# Shaping a minibinder against a bacterial four helix bundle protein

The surface this binder covers draws on three stretches of its target, a bacterial four helix bundle protein: the N-terminal loop with the start of the first helix, a patch from the middle of the chain, and the last helix with its short tail. Aromatic and aliphatic side chains lie there among charged ones.

The target sequence: MTKSKVYDLEERSFQFSKNVAIFCRKIPKNSANFIYVKQLLRSSSSIGANYIEANEALSKKDFRMRVKIARKEAKETAYWLRLLIETNNDKINKKEADNLFGEAIELKKILSAMIVK

The starting minibinder, 87 residues long: SKKEKKEAKELIEQIKEALEKKDAKELERLIKKLAKNPEFRRQIHLLFGPMSDEAIANTLNNIYSNGDLSASSFLYFLASIIRRLAD

Structure prediction before any mutation:
């Protein structure tokens, strides 16, 4: 068992991506949702992937670039979640979807704080 | 130093407690103390450039208060600064 780390943002973003994938398996299968789910899976998993790359940055400029990309992916993730929520109404678990939307916004805010200046 | 890094981590844990108790005066006190910690300052300077202790404290307060972060997310932000730059 690996050593536990307190407030591990890489782990938080990984868990978010996992929870999105689990949620996506429950989405009604139609042509619009197929596209939205595909985009959501890509963008949500990219948040953590880009943050991991940011932590390997060799310069301040490189770090900021990677964090900005991760933030962009978090904003895009929130967009796809909103589309699913507003076009599927009673056919999806709205509480679960709202929680994921809120987490995408929180991740965006944390990443924004790292590049505020 | 290892001592200063340990102190910074302990301050983050105390900030967690202040946030849970909604103790705004203690939170403000702890943020000012963290802003004076040499290891935390060094990591902030690597991230944002040179800043005074007061500027650091004001920035952290703004991130939490005006940035609309949850208490938990603020802790993730603080921890990521120390862990990220301690590599």
């Amino acid at each position: 068992m690996t050593k536990s780390k307190v407030y591990d943002l890489e782990e938080r973003s990984f868990q978010f991506s996992k929870n999105v994938a689990i949620f996506c398996r429950k989405i009604p299968k139609n042509s619009a949702n197929f596209i939205y789910v595909k985009q959501l899976l890509r963008s949500s998993s990219s948040i953590g992937a880009n943050y991991i790359e940011a932590n390997e940055a060799l310069s301040k400029k490189d770090f900021r670039m990677r964090v900005k990309i991760a933030r962009k992916e978090a904003k895009e993730t929130a967009y796809w979640l909103r589309l699913l929520i507003e076009t599927n109404n009673d056919k999806i678990n709205k509480k679960e979807a709202d929680n994921l939307f809120g987490e995408a916004i929180e991740l965006k805010k944390i990443l924004s704080a790292m590049i505020v200046k | 130093s290892k001592k200063e890094k340990k102190e910074a981590k302990e301050l983050i844990e105390q900030i967690k407690e202040a946030l849970e108790k909604k103790d705004a005066k203690e939170l403000e006190r702890l943020i000012k103390k963290l802003a004076k910690n040499p290891e935390f300052r060094r990591q902030i300077h690597l991230l944002f450039g040179p800043m005074s202790d007061e500027a650091i404290a004001n920035t952290l307060n703004n991130i939490y208060s005006n940035g609309d972060l949850s208490a938990s997310s603020f802790l993730y932000f603080l921890a990521s600064i120390i862990r990220r730059l301690a590599d």

All structures and binding effects here are computed from modelled interfaces, not measured. Every mutation is in the binder, and each mutant is compared with the parent sequence, meaning the best design so far.

## Binder helix 5 and nearby helix 1

What do L75→R and S80→A do together? Both sit in helix 5, where L75 rests against target Y7 and S80 grazes target Y51 and M114. The mutant ranks far worse, and no reliable complex emerges. A charged arginine may be a poor substitute for leucine beside the tyrosine ring, though the alanine could contribute too.

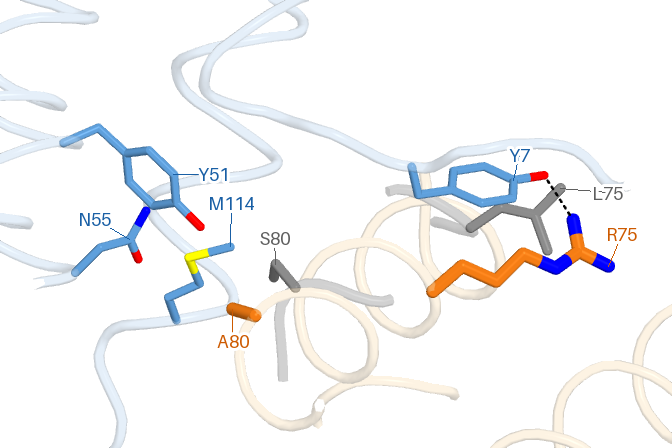
L75→R and S80→A near target Y7, Y51 and M114, with old side chains in gray, new ones in orange and target residues in blue. Only one of the repeated predictions is pictured each time, with dashes for its possible hydrogen bonds; the text counts only contacts that most of the models share.

How about E13→Q with R84→K? E13, in helix 1, only brushes target V6 and Y7, while R84 in helix 5 lies against target F63. The pair is predicted to be tolerated, with no real gain, so the parent stays. Q13 has no lasting target contact, binder K16 settles against Y7, and K84 still meets F63, probably because lysine offers a similar hydrocarbon stem.

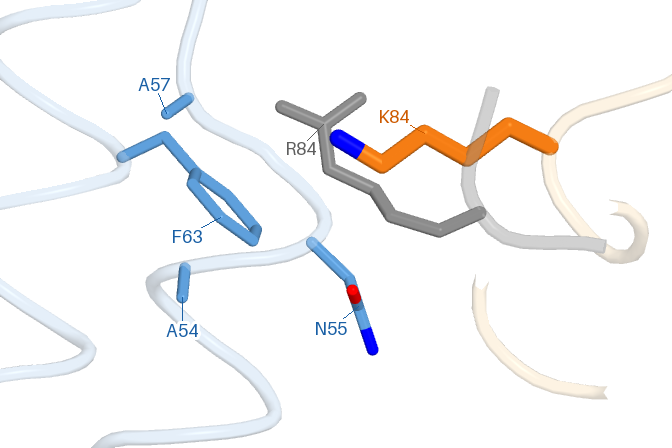
R84→K beside target A54, N55 and F63.

Can helix 5 take Y76→F and F77→V? Y76 nestles among target Y7, D8, L9 and R12, and F77 covers target A113 and M114. The result is a large predicted loss, with no dependable placement for the binder. One mutation removes a hydroxyl near charged residues and the other shrinks a hydrophobic side chain. Either could be responsible.

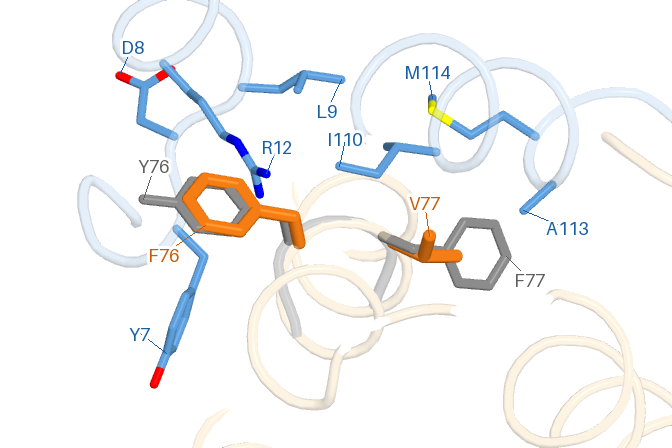
Y76→F and F77→V with target Y7, D8, L9, R12, A113 and M114.

## The binder's loop and the rim of the interface

What happens with L69→A alone? This leucine, in the loop before helix 5, leans on target K109. The mutation is predicted to be severely damaging, leaving the binding mode uncertain. Lysine has a long nonpolar stem beneath its charge, and alanine is probably too short to cover it. The leucine may also brace a loop whose D68 and S70 hydrogen bond to target K109 and E106.

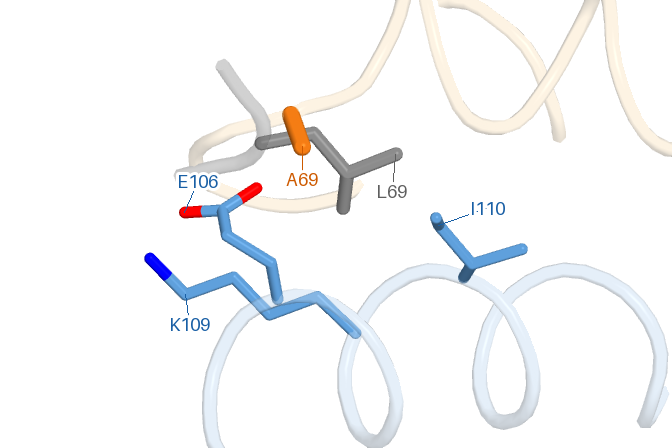
L69→A next to target E106, K109 and I110.

And the same substitution in helix 3, L46→A? L46 makes only glancing contact with target K60. This mutant ranks about level with the parent and is not adopted. A46 skims K60 much as before, which suggests the leucine adds little to the interface.

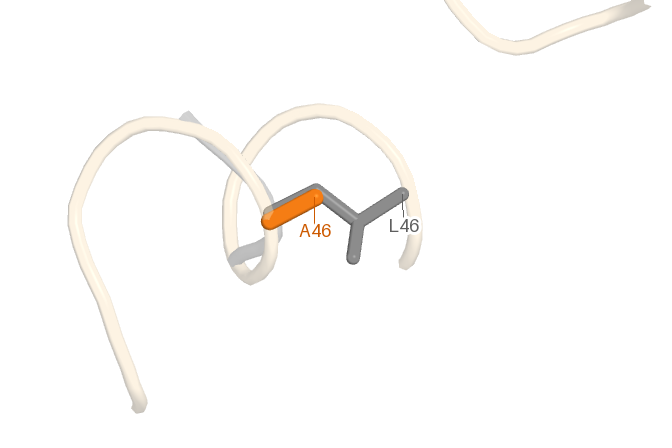
L46→A, with no target residue near enough to be drawn.

What follows from S72→K and D87→Q? S72 in helix 5 just reaches target R12, and the C-terminal D87 has no stable target contact. The mutant ranks better and becomes the parent sequence. K72 still only grazes R12 and Q87 stays clear, while binder S80 gains a hydrogen bond to target Y51. The mutated residues' own contacts do not explain the gain, and neither can be credited alone.

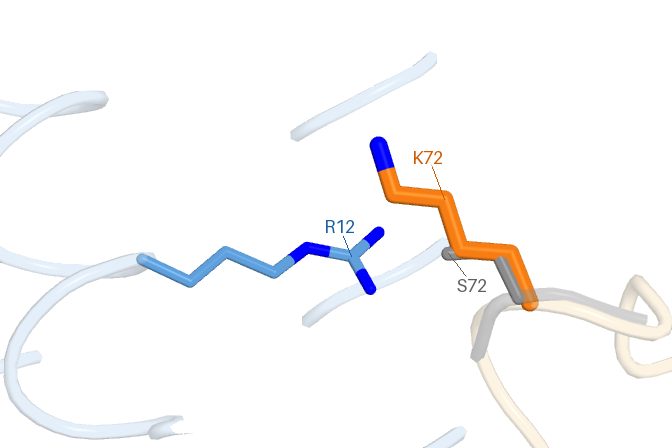
S72→K beside target R12.

## The patches around target Y7 and M114

How does A79→G fare? The methyl group of A79, in helix 5, sits against target Y7. The predicted loss is large, and the model cannot settle on a complex. Glycine removes that methyl and makes a helix more flexible, so both the fit and the shape supporting it may suffer.

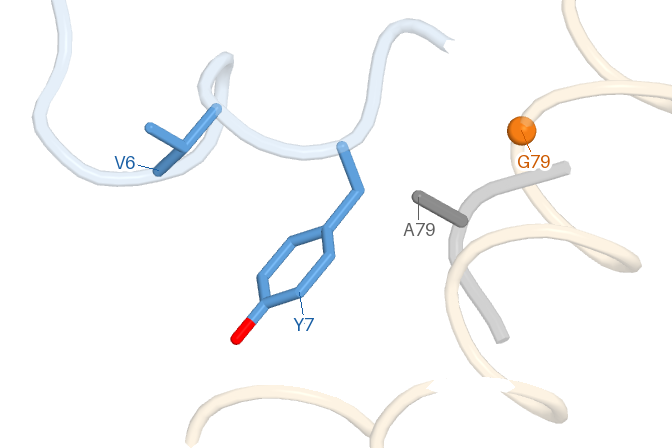
A79→G beside target V6 and Y7.

What if K16→I is paired with F77→I? K16 in helix 1 lightly touches target Y7, and F77 spans target A113 and M114. The mutant ranks far worse, and the binder shifts position. I16 now meets target K3, S4 and Y7, and binder E13 hydrogen bonds to K3 and S4. I77 keeps M114 but loses A113.

Binder F48 also leaves target M114, binder I63 leaves A113, and D68 loses its backbone hydrogen bond to K109. The new contacts at the target's N-terminus seem a poor trade for those on its last helix.

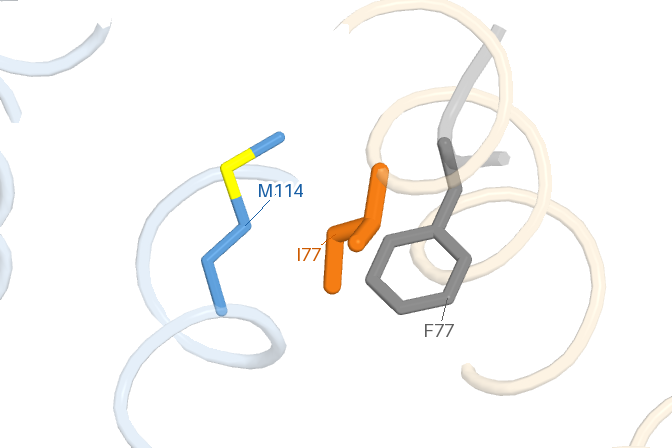
F77→I near target M114, with the old binder laid onto the new pose.

What comes of F48→L with F77→A? F48 in helix 3 lies on target M114 and V116, adjoining the patch under F77. Together they are predicted to be highly damaging, and no convincing arrangement is found. Both replacements are hydrophobic but smaller, so the pair probably leaves the surface around M114 underfilled.

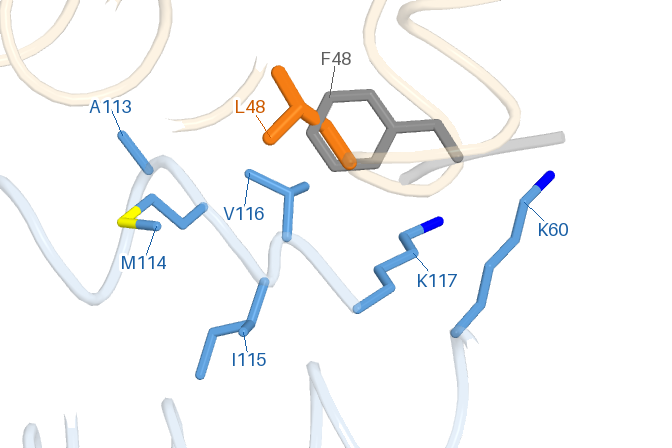
F48→L with target M114, V116 and neighbouring residues.

Is there room for L47→Q and S73→I? L47 in helix 3 contacts target F63. S73 in helix 5 hydrogen bonds to target R12 and E106 and touches I110. The mutant ranks far below the parent, without a trustworthy structure. The mutations put a polar amide against an aromatic ring and a bulky nonpolar group where a hydroxyl linked charged residues. Both are plausible costs.

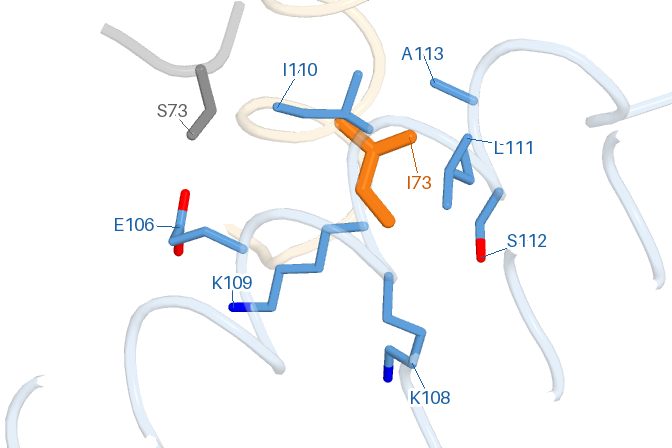
S73→I near target E106, K109 and I110, with the mutant laid onto the earlier design's pose.

## The target's S59 to F63 patch

What does L46→W do? The leucine here in helix 3 still only skims target K60. The mutation is predicted to be advantageous, and it joins the parent sequence. W46 lies across target S59, K60 and F63. Its broad indole ring probably reaches surface that both leucine and alanine leave uncovered.

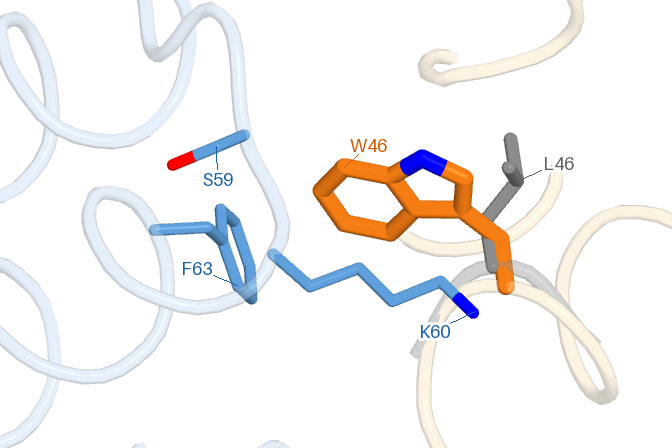
L46→W against target S59, K60 and F63.

What about W46→Y together with R83→Y? W46 covers that patch, while R83 in helix 5 forms a salt bridge with target D8. A large predicted loss follows, so the tryptophan stays. Y46 hydrogen bonds to the backbone of S59 and keeps K60, but loses F63. Y83 gives up the salt bridge and just brushes target K5 and V6. Reduced coverage at 46 may matter, although the pair does not isolate it.

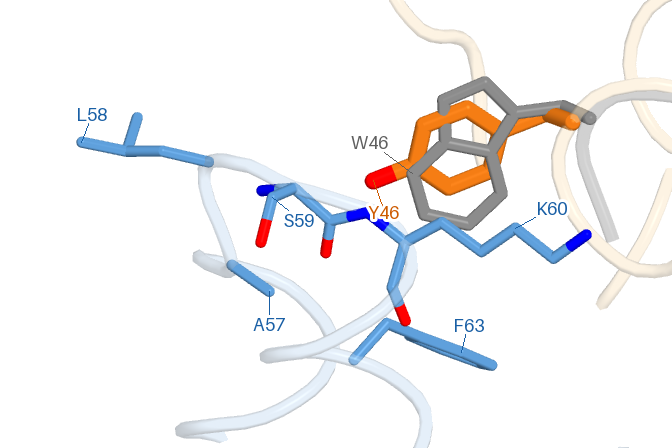
W46→Y beside target S59, K60 and F63.

## The target's two terminal helices

How do F48→S and F77→Q affect the fit? In this parent, F48 runs along target M114 to K117, with a backbone hydrogen bond to K117, and F77 covers target A113 and M114. The mutant ranks much worse and has no well-defined position on the target. Polar side chains are probably ill suited to covering this largely hydrophobic patch.

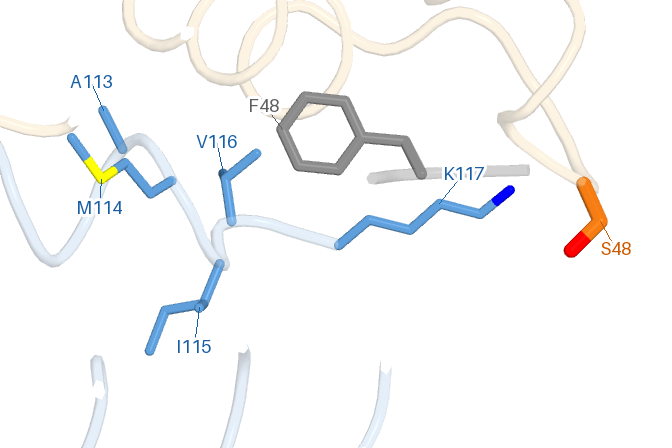
F48→S near target A113 to K117, with the mutant laid onto the earlier design's pose.

What is the effect of Y76→R by itself? The tyrosine sits among target Y7, D8, L9 and R12. The predicted damage is severe, and the modelled complex is unreliable. Arginine could in principle pair with D8, but it replaces a flat ring with a flexible chain and brings positive charge near R12. The site seems to prefer tyrosine's shape and neutral polar tip.

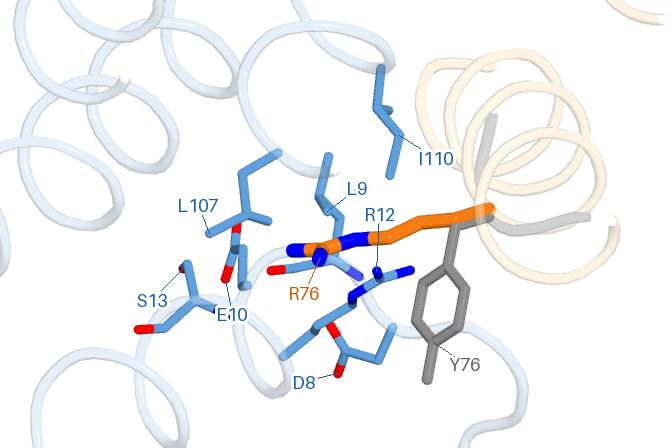
Y76→R near target D8, L9 and R12, with the mutant laid onto the earlier design's pose.

What happens when I63→Y accompanies L69→A? Binder I63, in helix 4, touches target A113, and L69 now contacts both target K109 and I110. This pair ranks far worse, with no credible docking. Tyrosine might crowd A113, but L69→A alone already gave a large predicted loss, so little can be learned about position 63.

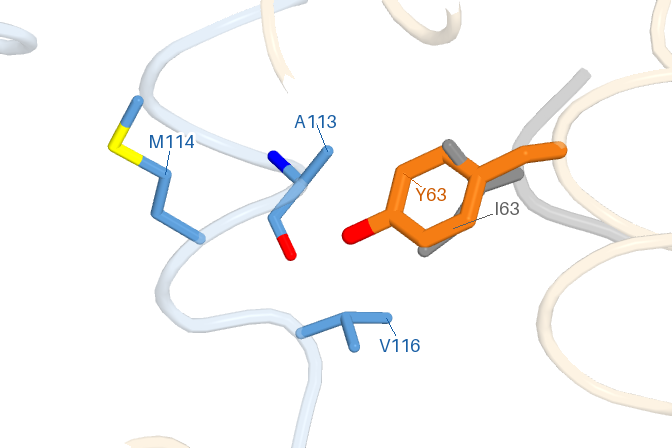
I63→Y near target A113, M114 and V116, with the mutant laid onto the earlier design's pose.

## Binder helix 5 along the target's N-terminal loop

Where do R83→N and L85→S lead? R83 holds its salt bridge to target D8, and L85, just past helix 5, has no persistent target contact. The outcome is a predicted gain, and both mutations enter the parent sequence. N83 only grazes target V6 and Y7, S85 stays clear, and binder S80 loses its hydrogen bond to target Y51. These contacts do not account for the gain, but they suggest that neither the salt bridge nor that hydrogen bond is essential.

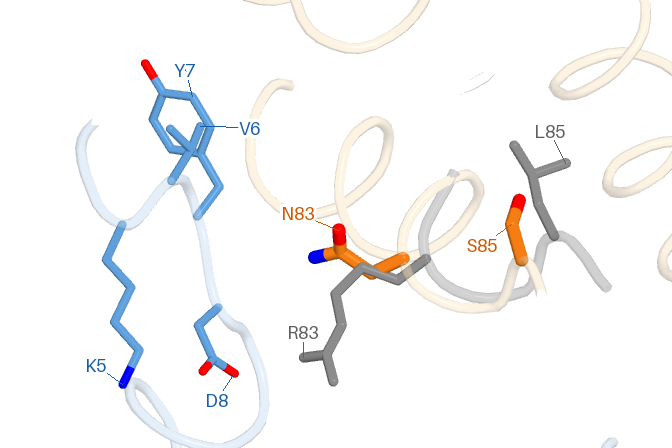
R83→N and L85→S near target K5, V6, Y7 and D8.

How about L75→F with F77→M? L75 rests on target Y7, and F77 on target A113 and M114. The mutant ranks far worse, and its placement is uncertain. Both positions remain hydrophobic, so shape may matter as well as greasiness, though the effects cannot be separated.

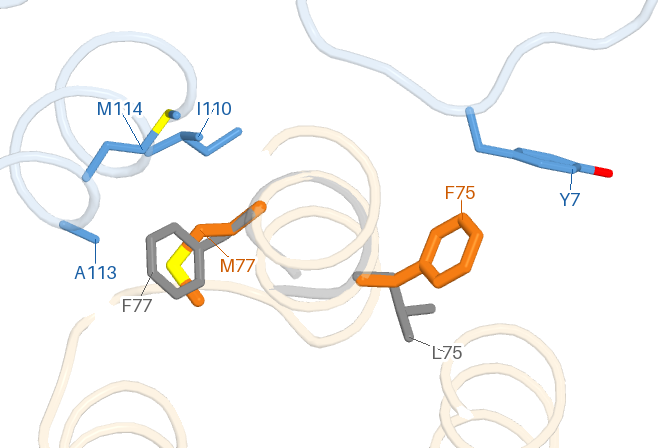
L75→F and F77→M with target Y7, I110, A113 and M114.

What do A79→D and S80→R bring? A79 touches target Y7, and S80 lies at the edge of target Y51 and M114. They bring a large predicted loss and no dependable complex, leaving the parent unchanged. Larger, charged side chains may be hard to accommodate here. Alongside the glycine result, this suggests that position 79 suits a small nonpolar side chain, although R80 may share the blame.

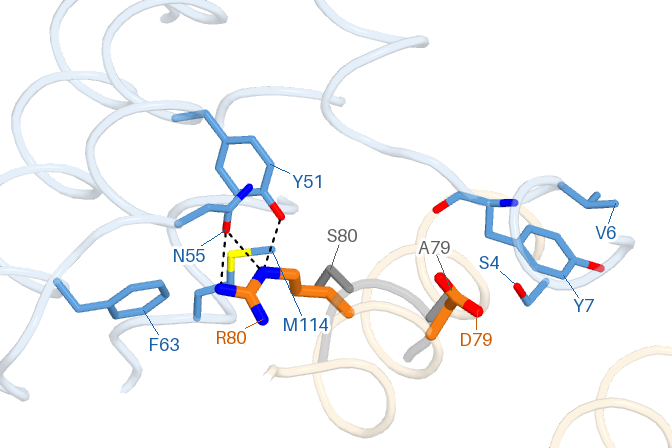
A79→D and S80→R near target V6, Y7, Y51 and M114.

## The interface as a whole

The best design carries L46→W, S72→K, R83→N, L85→S and D87→Q. It ranks far better than the start, and its interface is predicted with confidence.

Its sequence: SKKEKKEAKELIEQIKEALEKKDAKELERLIKKLAKNPEFRRQIHWLFGPMSDEAIANTLNNIYSNGDLSAKSFLYFLASIINRSAQ

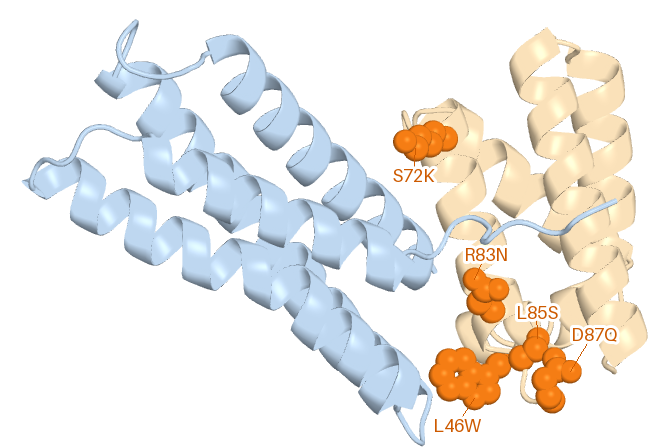
The final complex, with the target in pale blue, the binder in pale orange and side chains that differ from the start as orange spheres.

The clearest preferences come from single mutations. The predictions favor leucine at binder position 69 against target K109, tyrosine at 76 among target Y7 to R12, and alanine at 79 against target Y7. At 46 they favor a broad tryptophan ring spanning target S59, K60 and F63.

They also favor keeping phenylalanines at 48 and 77 over the target's M114 patch, leucines at 47 and 75 against target F63 and Y7, and a small hydrogen-bonding serine at 73 between target R12 and E106. That evidence is less direct, since these positions only changed in pairs. Binder D68 and S70 supply polar links to target K109 and E106, but are untested. Positions 72, 83, 85 and 87 accept polar replacements, and 84 accepts lysine.

The predictions argue against shrinking the side chains that cover the target's last helix, placing glycine at 79, or putting charged or polar groups where the binder now lays nonpolar side chains on target Y7 and M114. They favor preserving that close fit and extending coverage beside target F63.